Side-chain preferences of a minibinder against a resolvase/invertase-type recombinase

An aspartate beside a stretch of leucines and isoleucines was the most distinctive residue of this site, offering a negative charge at the edge of a hydrophobic surface. The target was a resolvase/invertase-type recombinase catalytic domain-containing protein from Gammaproteobacteria, and the binder was a helical miniprotein of 69 residues.

Target sequence: MKYGYARETGDHDLALQLSELEADGCQSVITENQKGFRELNGLMTRLDKGDSLVVWRIDKLADSLTELNGRVEELQKVGVNLCSVLEKFDSSKDSGITKAIISQLAELEK

Starting binder: QEEEEEEELKQAFRLLEILLTRFGKLPPERIRRLIEKFKETVGPDETEEAFVAAVEEVVRVIRAERRSQ

In silico complex, binder last:
């Protein structure tokens, strides 16, 4: 199943996120309106191998590079495909470059 | 094949720029210069190894600047 995730971050782009996720063919879109990742954490427990998680821009998944790296690794372990509309990223087609970029950039927070 | 490799490179540059912009706490001009240096480091090789080395260099440069501040 193709799930969208949209998060209000104060950038005033939630409507854009929802529009782009609908256009990408997301069958269900989960919206985060409160501080934290309560809705995302709930969604993560429902994702199964072969599902896709789509975000408009990759940074909507996290508030830090360390968090982002951890979530990318978790999705990979479960076998969920991560996609982003703006970056045109699709983890099922990634040769390992995107994962390396995220992993290395997370070092900046150590 | 070559077109697919160029597309993957474009996606990698876009990802790097967005992540530095959103999480890097750097001025836009500095990010632009880092992206330019990343492109030069990857160069014509366009291999995963060249990409990883270039990202490692970007990280090393940012860390050195932060320690000097």

Binder helix 1 reached that aspartate, Asp59, while helix 3 lay along target residues Ile97 to Leu108. All structures and binding effects described here were computed, not measured. Substitutions were always in the binder, and the partners named for them belong to the target. Each design was built on the running best and compared with it.

1. The first design changed Arg14 to Ile, Leu19 to Trp and Arg22 to Asn in helix 1, and Ile62 to Leu in helix 3. Arg14 had hydrogen-bonded to the Leu86 backbone, Leu19 had rested against Ile58, Leu65, Leu68 and Leu105, Arg22 had formed salt bridges with Asp11 and Asp59, and Ile62 had touched Leu108. The combination was predicted to be strongly deleterious. No reliable pose emerged, so lost charge pairing and crowding by tryptophan remained only possible explanations.

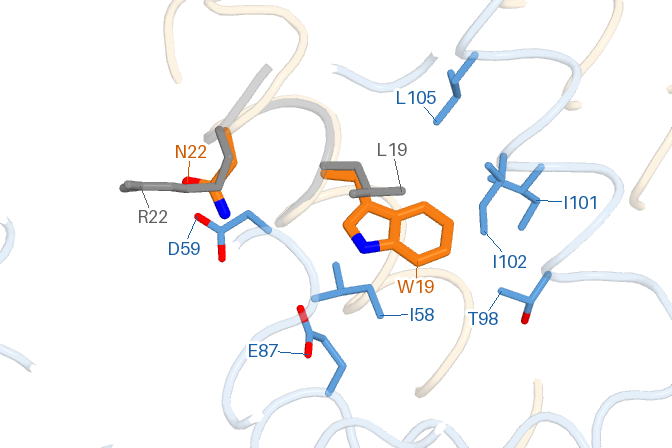
Leu19 to Trp and Arg22 to Asn near target Ile58, Asp59 and Leu105, with old side chains gray, new ones orange and target residues blue. These views use one predicted model apiece and draw its polar contacts as dashes; some don't hold up in repeat predictions, and the text doesn't count them.

2. Phe23 to Asn replaced a helix 1 ring that had lain across Asp59, Ala62, Asp63, Ser64 and Leu65. This was predicted to weaken binding greatly. The binder could not be placed with confidence, but a small polar amide was probably a poor replacement for that broad packing surface.

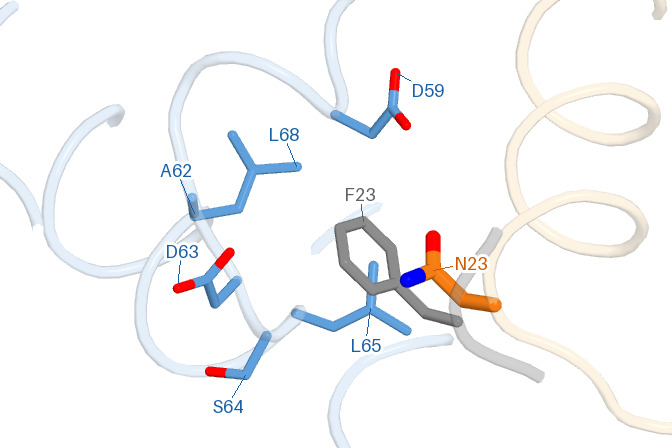
Phe23 to Asn beside target Asp59, Ala62 and Leu65.

3. Ile18 to Arg, Leu19 to Met and Leu20 to Lys altered consecutive positions in helix 1. Ile18 had contacted Arg57, Leu86 and Glu87, Leu19 had occupied the hydrophobic patch around Leu65, and Leu20 had grazed Leu105 and Leu108. Together they were predicted to be damaging. Without a dependable model of the complex, contacts could not explain the loss.

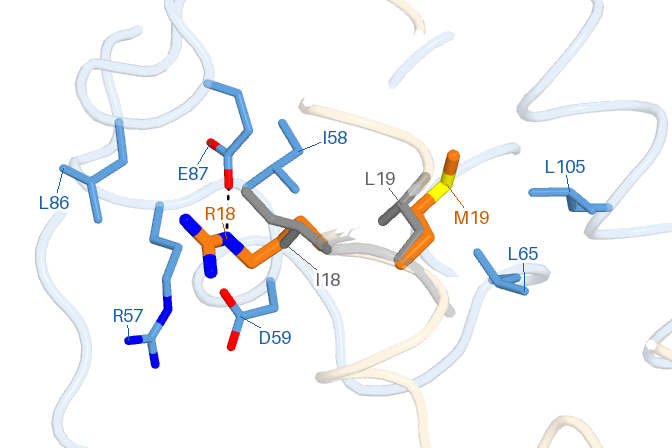
Ile18 to Arg and Leu19 to Met near target Arg57, Leu65 and Glu87.

4. This design combined Ala12 to Val, Leu19 to Ala, Arg22 to Ser and Arg66 to Val. Ala12 had brushed Ile97 and Ile101, Leu19 and Arg22 had engaged the hydrophobic patch and the aspartates respectively, and Arg66 in helix 3 had hydrogen-bonded to the Leu108 backbone. Weaker binding was predicted. Val12 met Ile101 and Ser22 hydrogen-bonded to Asp59, but Ala19 scarcely reached the patch and Val66 had no lasting partner. Lost packing and salt bridges plausibly outweighed the gains.

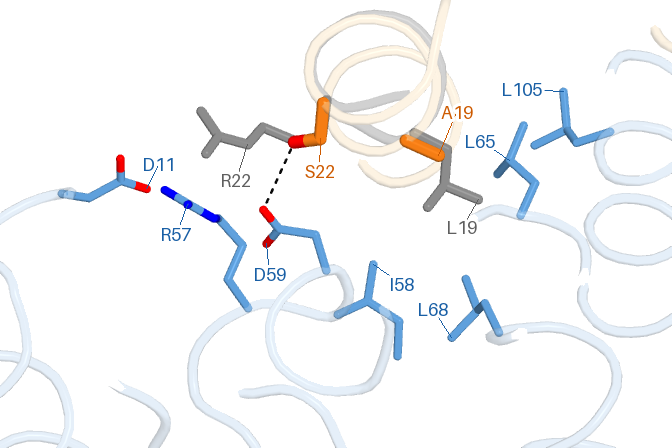
Leu19 to Ala and Arg22 to Ser facing target Asp11, Asp59 and Leu65.

5. Glu48 to Ala shortened a helix 3 side chain that had leaned on Ile97. The substitution was predicted to be beneficial and entered the running best. Ala48 kept that contact, while binder Phe51 gained Ile101, Val52 gained Ala100, and Val55 lost its packing. Removing a carboxylate beside a hydrophobic residue may have let the helix settle more comfortably.

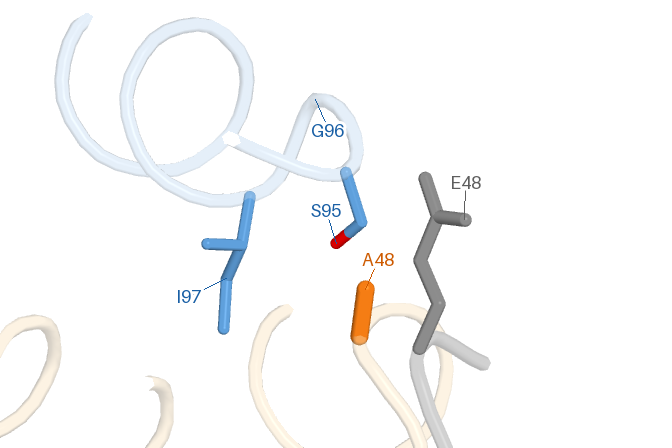
Glu48 to Ala next to target Ser95, Gly96 and Ile97.

6. Leu20 to Ala came with Glu56 to Lys and Val59 to Ile in helix 3. Leu20 had lightly touched Leu105 and Leu108, Val59 had packed against both, and Glu56 had met Gln104. The set was predicted to be severely damaging. Ala20 lost contact, Lys56 retained Gln104, and Ile59 added Gln104 to the leucines. The contacts singled out no cause.

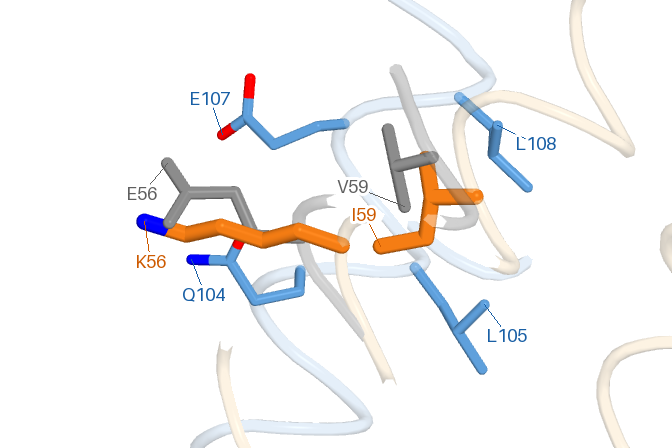
Val59 to Ile and Glu56 to Lys along target Gln104, Leu105 and Leu108.

7. Leu16 to Ala, Phe23 to Val and Arg63 to Lys involved both interface helices. Leu16 had touched Leu105, Phe23 had covered Asp59 and Ala62 through Leu65, and Arg63 had rested on Leu108. This design was predicted to strengthen binding and became the running best. Ala16 made only glancing contacts, Val23 reached Ile58 and Leu68 while leaving Ala62 and Asp63, and Lys63 formed a salt bridge with Glu107. Either the charge pair or the repacking could have helped.

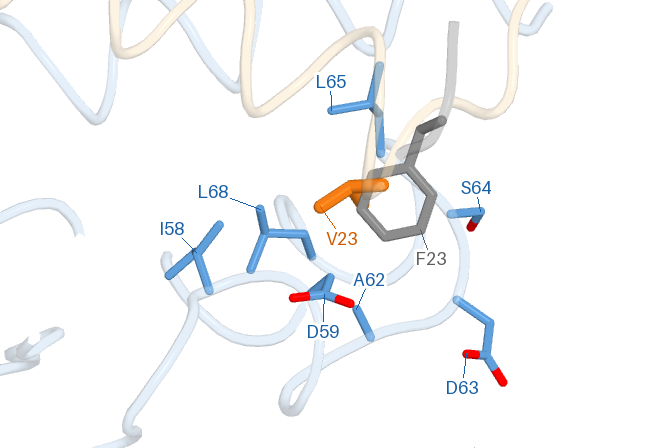
Phe23 to Val among target Ile58, Asp59, Leu65 and Leu68.

8. Val23 to Phe and Ala48 to Glu restored starting residues, alongside Arg30 to Glu in helix 2. Val23 had contacted Ile58, Asp59, Ser64, Leu65 and Leu68, Ala48 had touched Ile97, and Arg30 had lacked a steady partner. The result was predicted to be deleterious. Phe23 regained its earlier contacts and Glu48 hydrogen-bonded to Ser95, but binder Leu19 lost Leu105. A penalty for Glu48 would agree with design 5, although it was not isolated here.

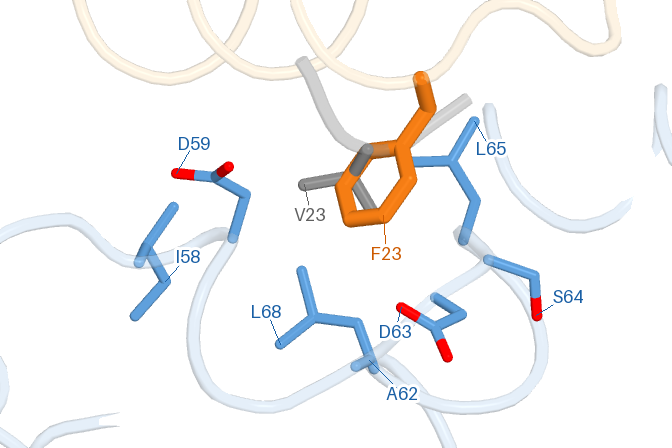
Val23 to Phe beside target Asp59, Ala62, Asp63 and Leu65.

9. Leu15 to Val trimmed a helix 1 residue that had sat against Thr98. A large loss of binding was predicted. Val15 touched Glu87, Phe89, Thr98 and Ile102, while binder Leu19 lost Ile102 and Val23 lost Leu68. In this background, the wider local contact may have cost packing farther along the helix.

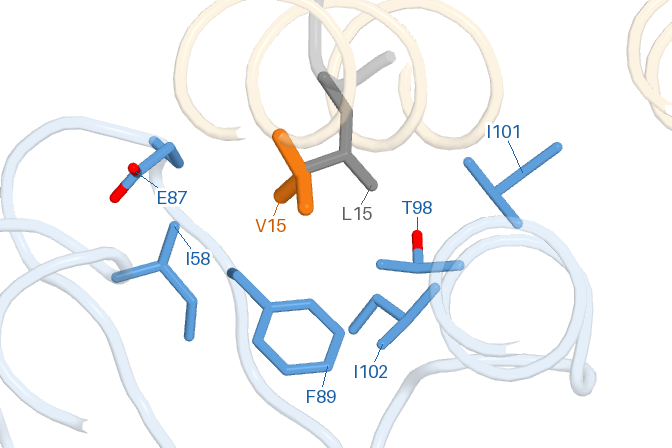
Leu15 to Val near target Glu87, Phe89, Thr98 and Ile102.

10. Leu15 to Val was joined by Ile18 to Arg, Phe38 to Val in helix 2, and Glu56 to Gln. The old residues had touched Thr98, Glu87, Leu105 and Gln104, respectively. The group was predicted to weaken binding. Val15 repeated its wider contacts, Gln56 kept Gln104, and Arg18 formed a salt bridge with Glu87 while approaching the like-charged Arg57. Val38 no longer reached the target, which may have offset any gain.

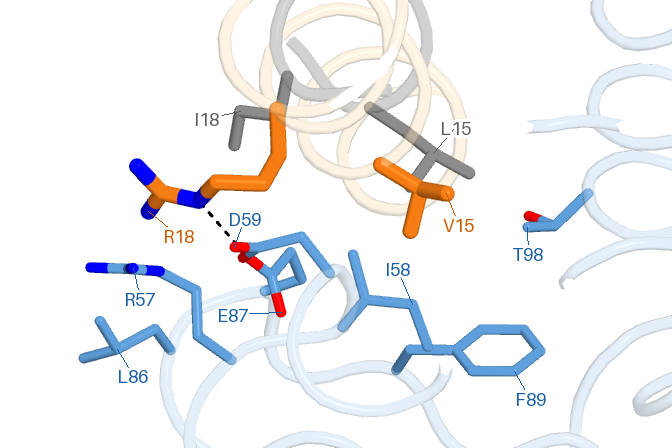
Ile18 to Arg and Leu15 to Val near target Arg57, Glu87 and Phe89.

11. Ile18 to Val, Phe51 to Trp and Arg66 to Glu replaced residues that had engaged Glu87, Ile101 and the Leu108 backbone, respectively. They were predicted to be highly deleterious. Val18 kept Glu87, but Trp51 only skimmed Ile97 and Glu66 made no stable contact. Tryptophan may have fitted poorly, and glutamate could not donate the hydrogen bond that arginine had supplied.

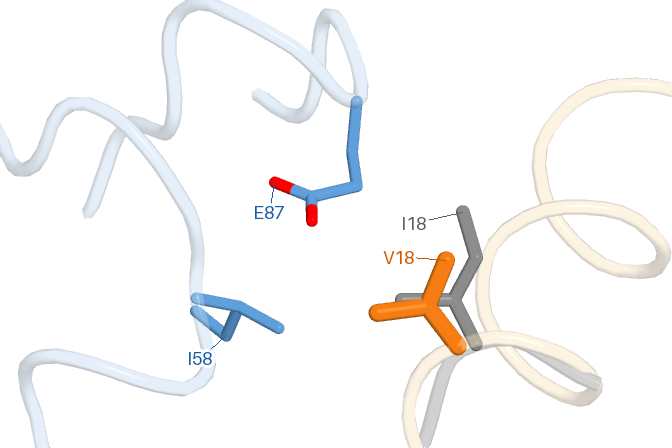
Ile18 to Val beside target Ile58 and Glu87.

12. Val59 to Ile alone enlarged a side chain lying against Gln104 and Leu108. It was predicted to weaken binding sharply. Ile59 kept the same partners, while binder Val23 lost Leu68. The space between the helices was perhaps too tight for an extra carbon, though the contacts did not establish this.

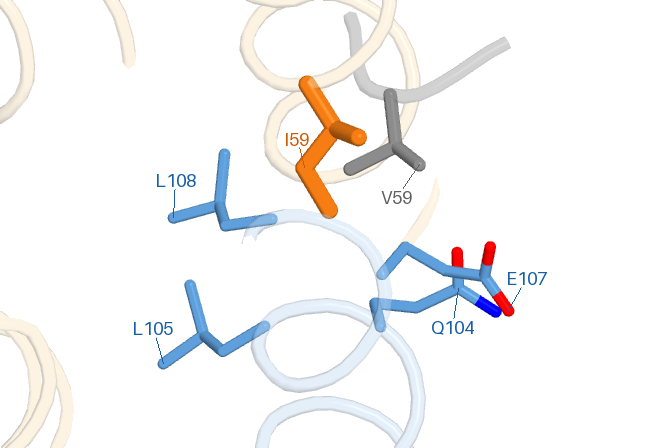
Val59 to Ile opposite target Gln104 and Leu108.

13. Ile18 to Leu, Leu19 to Met and Val23 to Met accompanied Glu49 to Leu in helix 3. Ile18 had touched Glu87, Leu19 and Val23 had shared the patch around Ile58 and Leu65, and Glu49 had met Ile97. The design was predicted to be very damaging. Leu18 retained Glu87, but neither methionine contacted Ile58 and Leu49 had no steady partner. Flexible methionines may have filled the patch less snugly than branched residues.

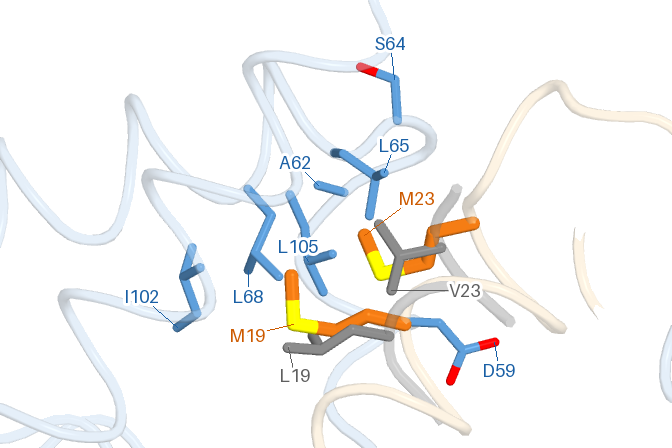
Val23 to Met and Leu19 to Met around target Leu65, Leu68 and Leu105.

14. Gln1 to Ser was combined with Leu15 to Val, Ile18 to Arg and Val23 to Phe. The terminal Gln1 had made no stable contact, Leu15 had touched Thr98, Ile18 had touched Glu87, and Val23 had sat by Ile58 and Leu65. The combination was predicted to be strongly advantageous and became the running best. The pose shifted, with Val15 against Glu87, Phe89, Thr98 and Ile102, Arg18 salt-bridged to Glu87, and Phe23 across Asp59 and Asp63 through Leu65. Ser1 remained free. All three interface substitutions had appeared in poorer designs, so their value probably depended on the accompanying residues.

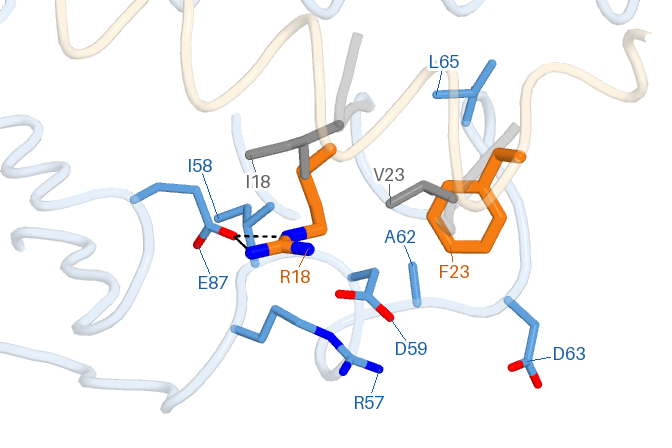
Val23 to Phe and Ile18 to Arg near target Arg57, Asp59, Leu65 and Glu87.

15. Val59 to Ile was tested in the new background, where valine had contacted Leu105, Glu107 and Leu108. It was again predicted to be strongly deleterious. Ile59 exchanged Glu107 for Gln104, and binder Val55 lost Leu105. The repeated penalty suggested a strict size limit here.

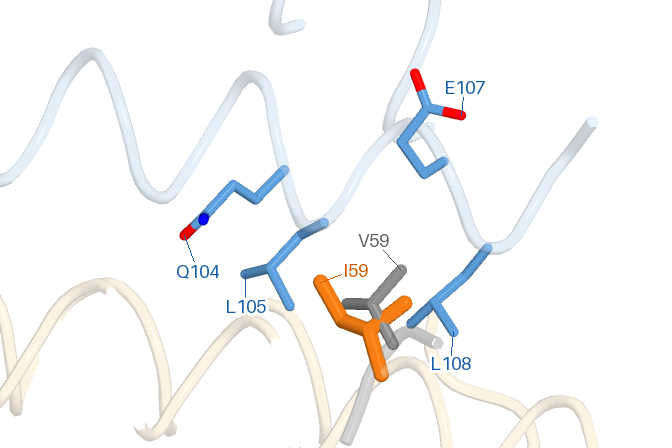
Val59 to Ile alongside target Gln104, Leu105, Glu107 and Leu108.

16. Val52 to Leu lengthened a helix 3 residue that had only just reached Ile97 and Ile101. The substitution was predicted to be roughly neutral and was not retained. Leu52 packed against Ile97, Ala100 and Ile101, while binder Glu8 lost packing with Asp94 and Ala12 lost Thr98. These effects may have cancelled.

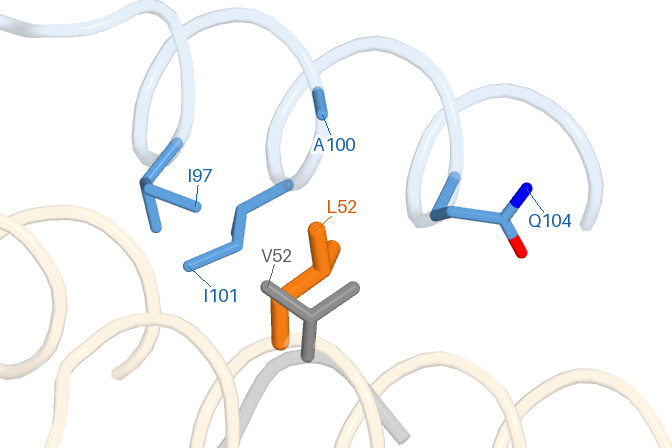
Val52 to Leu facing target Ile97, Ala100 and Ile101.

17. Glu5 to Arg, Glu8 to Ala and Gln11 to Pro in helix 1 came with Ile62 to Val. Glu5 had lacked a regular partner, Glu8 had hydrogen-bonded to Ser95, Gln11 had met Phe89 and the Asp90 backbone, and Ile62 had touched Leu108. Binding was predicted to weaken. Arg5 stayed free and Val62 kept Leu108, but Ala8 made only faint contacts and Pro11 lay against Lys88 and Phe89. Lost hydrogen bonds were a plausible cause.

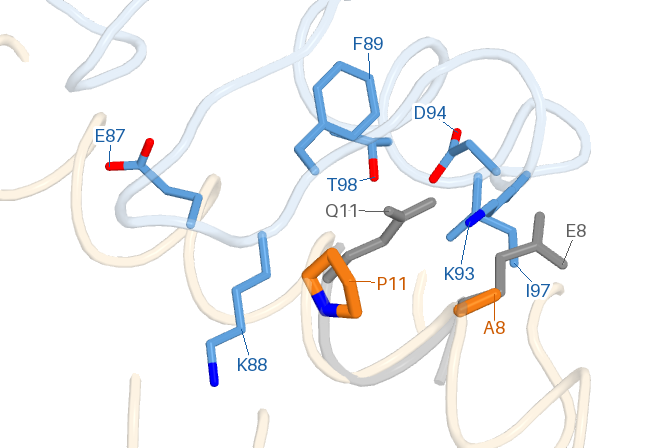
Glu8 to Ala and Gln11 to Pro near target Lys88, Phe89 and Asp94.

18. Gln11 to Pro alone replaced the residue that had touched Phe89 and hydrogen-bonded to the Asp90 backbone. This was predicted to be damaging. Pro11 contacted Lys88 and Phe89 without that bond, and binder Arg14 lost its own bond to the Glu87 backbone. Proline probably both removed a polar anchor and disturbed the helix.

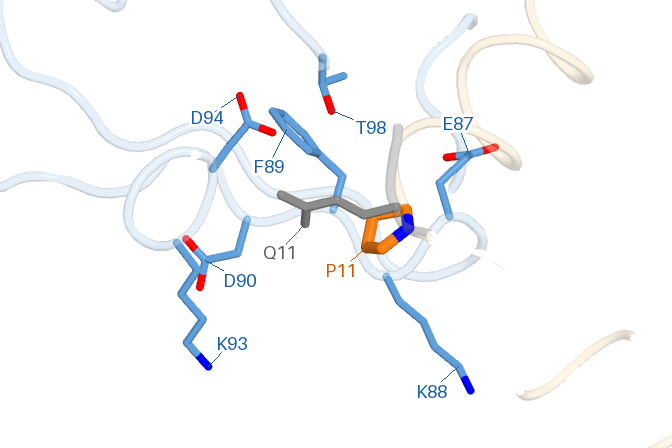
Gln11 to Pro beside target Lys88, Phe89 and Asp90.

19. Arg60 to Asp reversed a helix 3 charge that had no persistent target contact. It was predicted to be tolerated, with little change, and was not carried forward. Asp60 also stayed clear of the target, which probably explained the indifference.

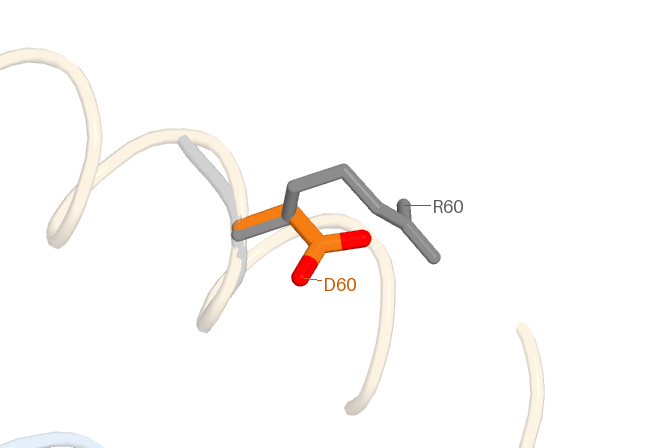
Arg60 to Asp, with no target residue near enough to be drawn.

Design 14 was the best overall and was predicted to bind far better than the start. It carried Gln1 to Ser, Leu15 to Val, Leu16 to Ala, Ile18 to Arg, Glu48 to Ala and Arg63 to Lys, with Phe23 restored.

Final binder: SEEEEEEELKQAFRVAERLLTRFGKLPPERIRRLIEKFKETVGPDETAEAFVAAVEEVVRVIKAERRSQ

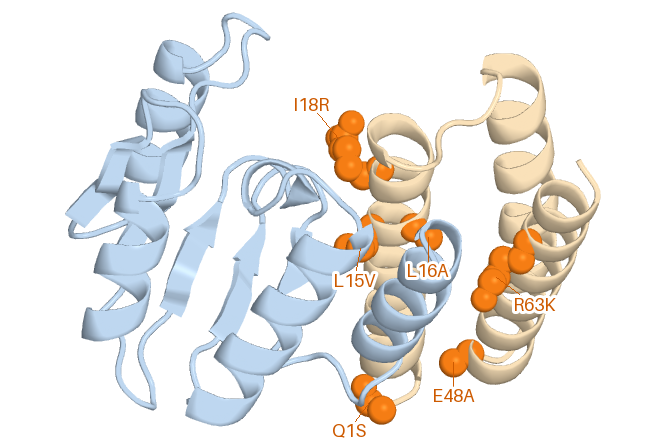
The whole final complex, with the target pale blue, the binder pale orange and side chains that differ from the start as orange spheres.

On binder helix 1, the predictions favored hydrophobic packing flanked by polar anchors. Leu19 covered the target patch around Ile58 and Leu65, Arg22 paired with Asp11 and Asp59, and Gln11 bonded to the target backbone, although Leu19 and Arg22 were never varied alone. Position 23 suited Phe or Val, depending on context, and Val15 and Arg18 were favored only in the combination that included Phe23. On helix 3, the preferred design placed a small uncharged Ala48 by target Ile97, Phe51 and Val55 on Ile101, a compact Val59 against Leu105 and Leu108, Lys63 by Glu107, and Arg66 at the Leu108 backbone. The predictions argued most directly against Asn23, Ile59, Pro11, Glu48 and Val15 introduced on its own, and additional contacts alone were no assurance of stronger predicted binding.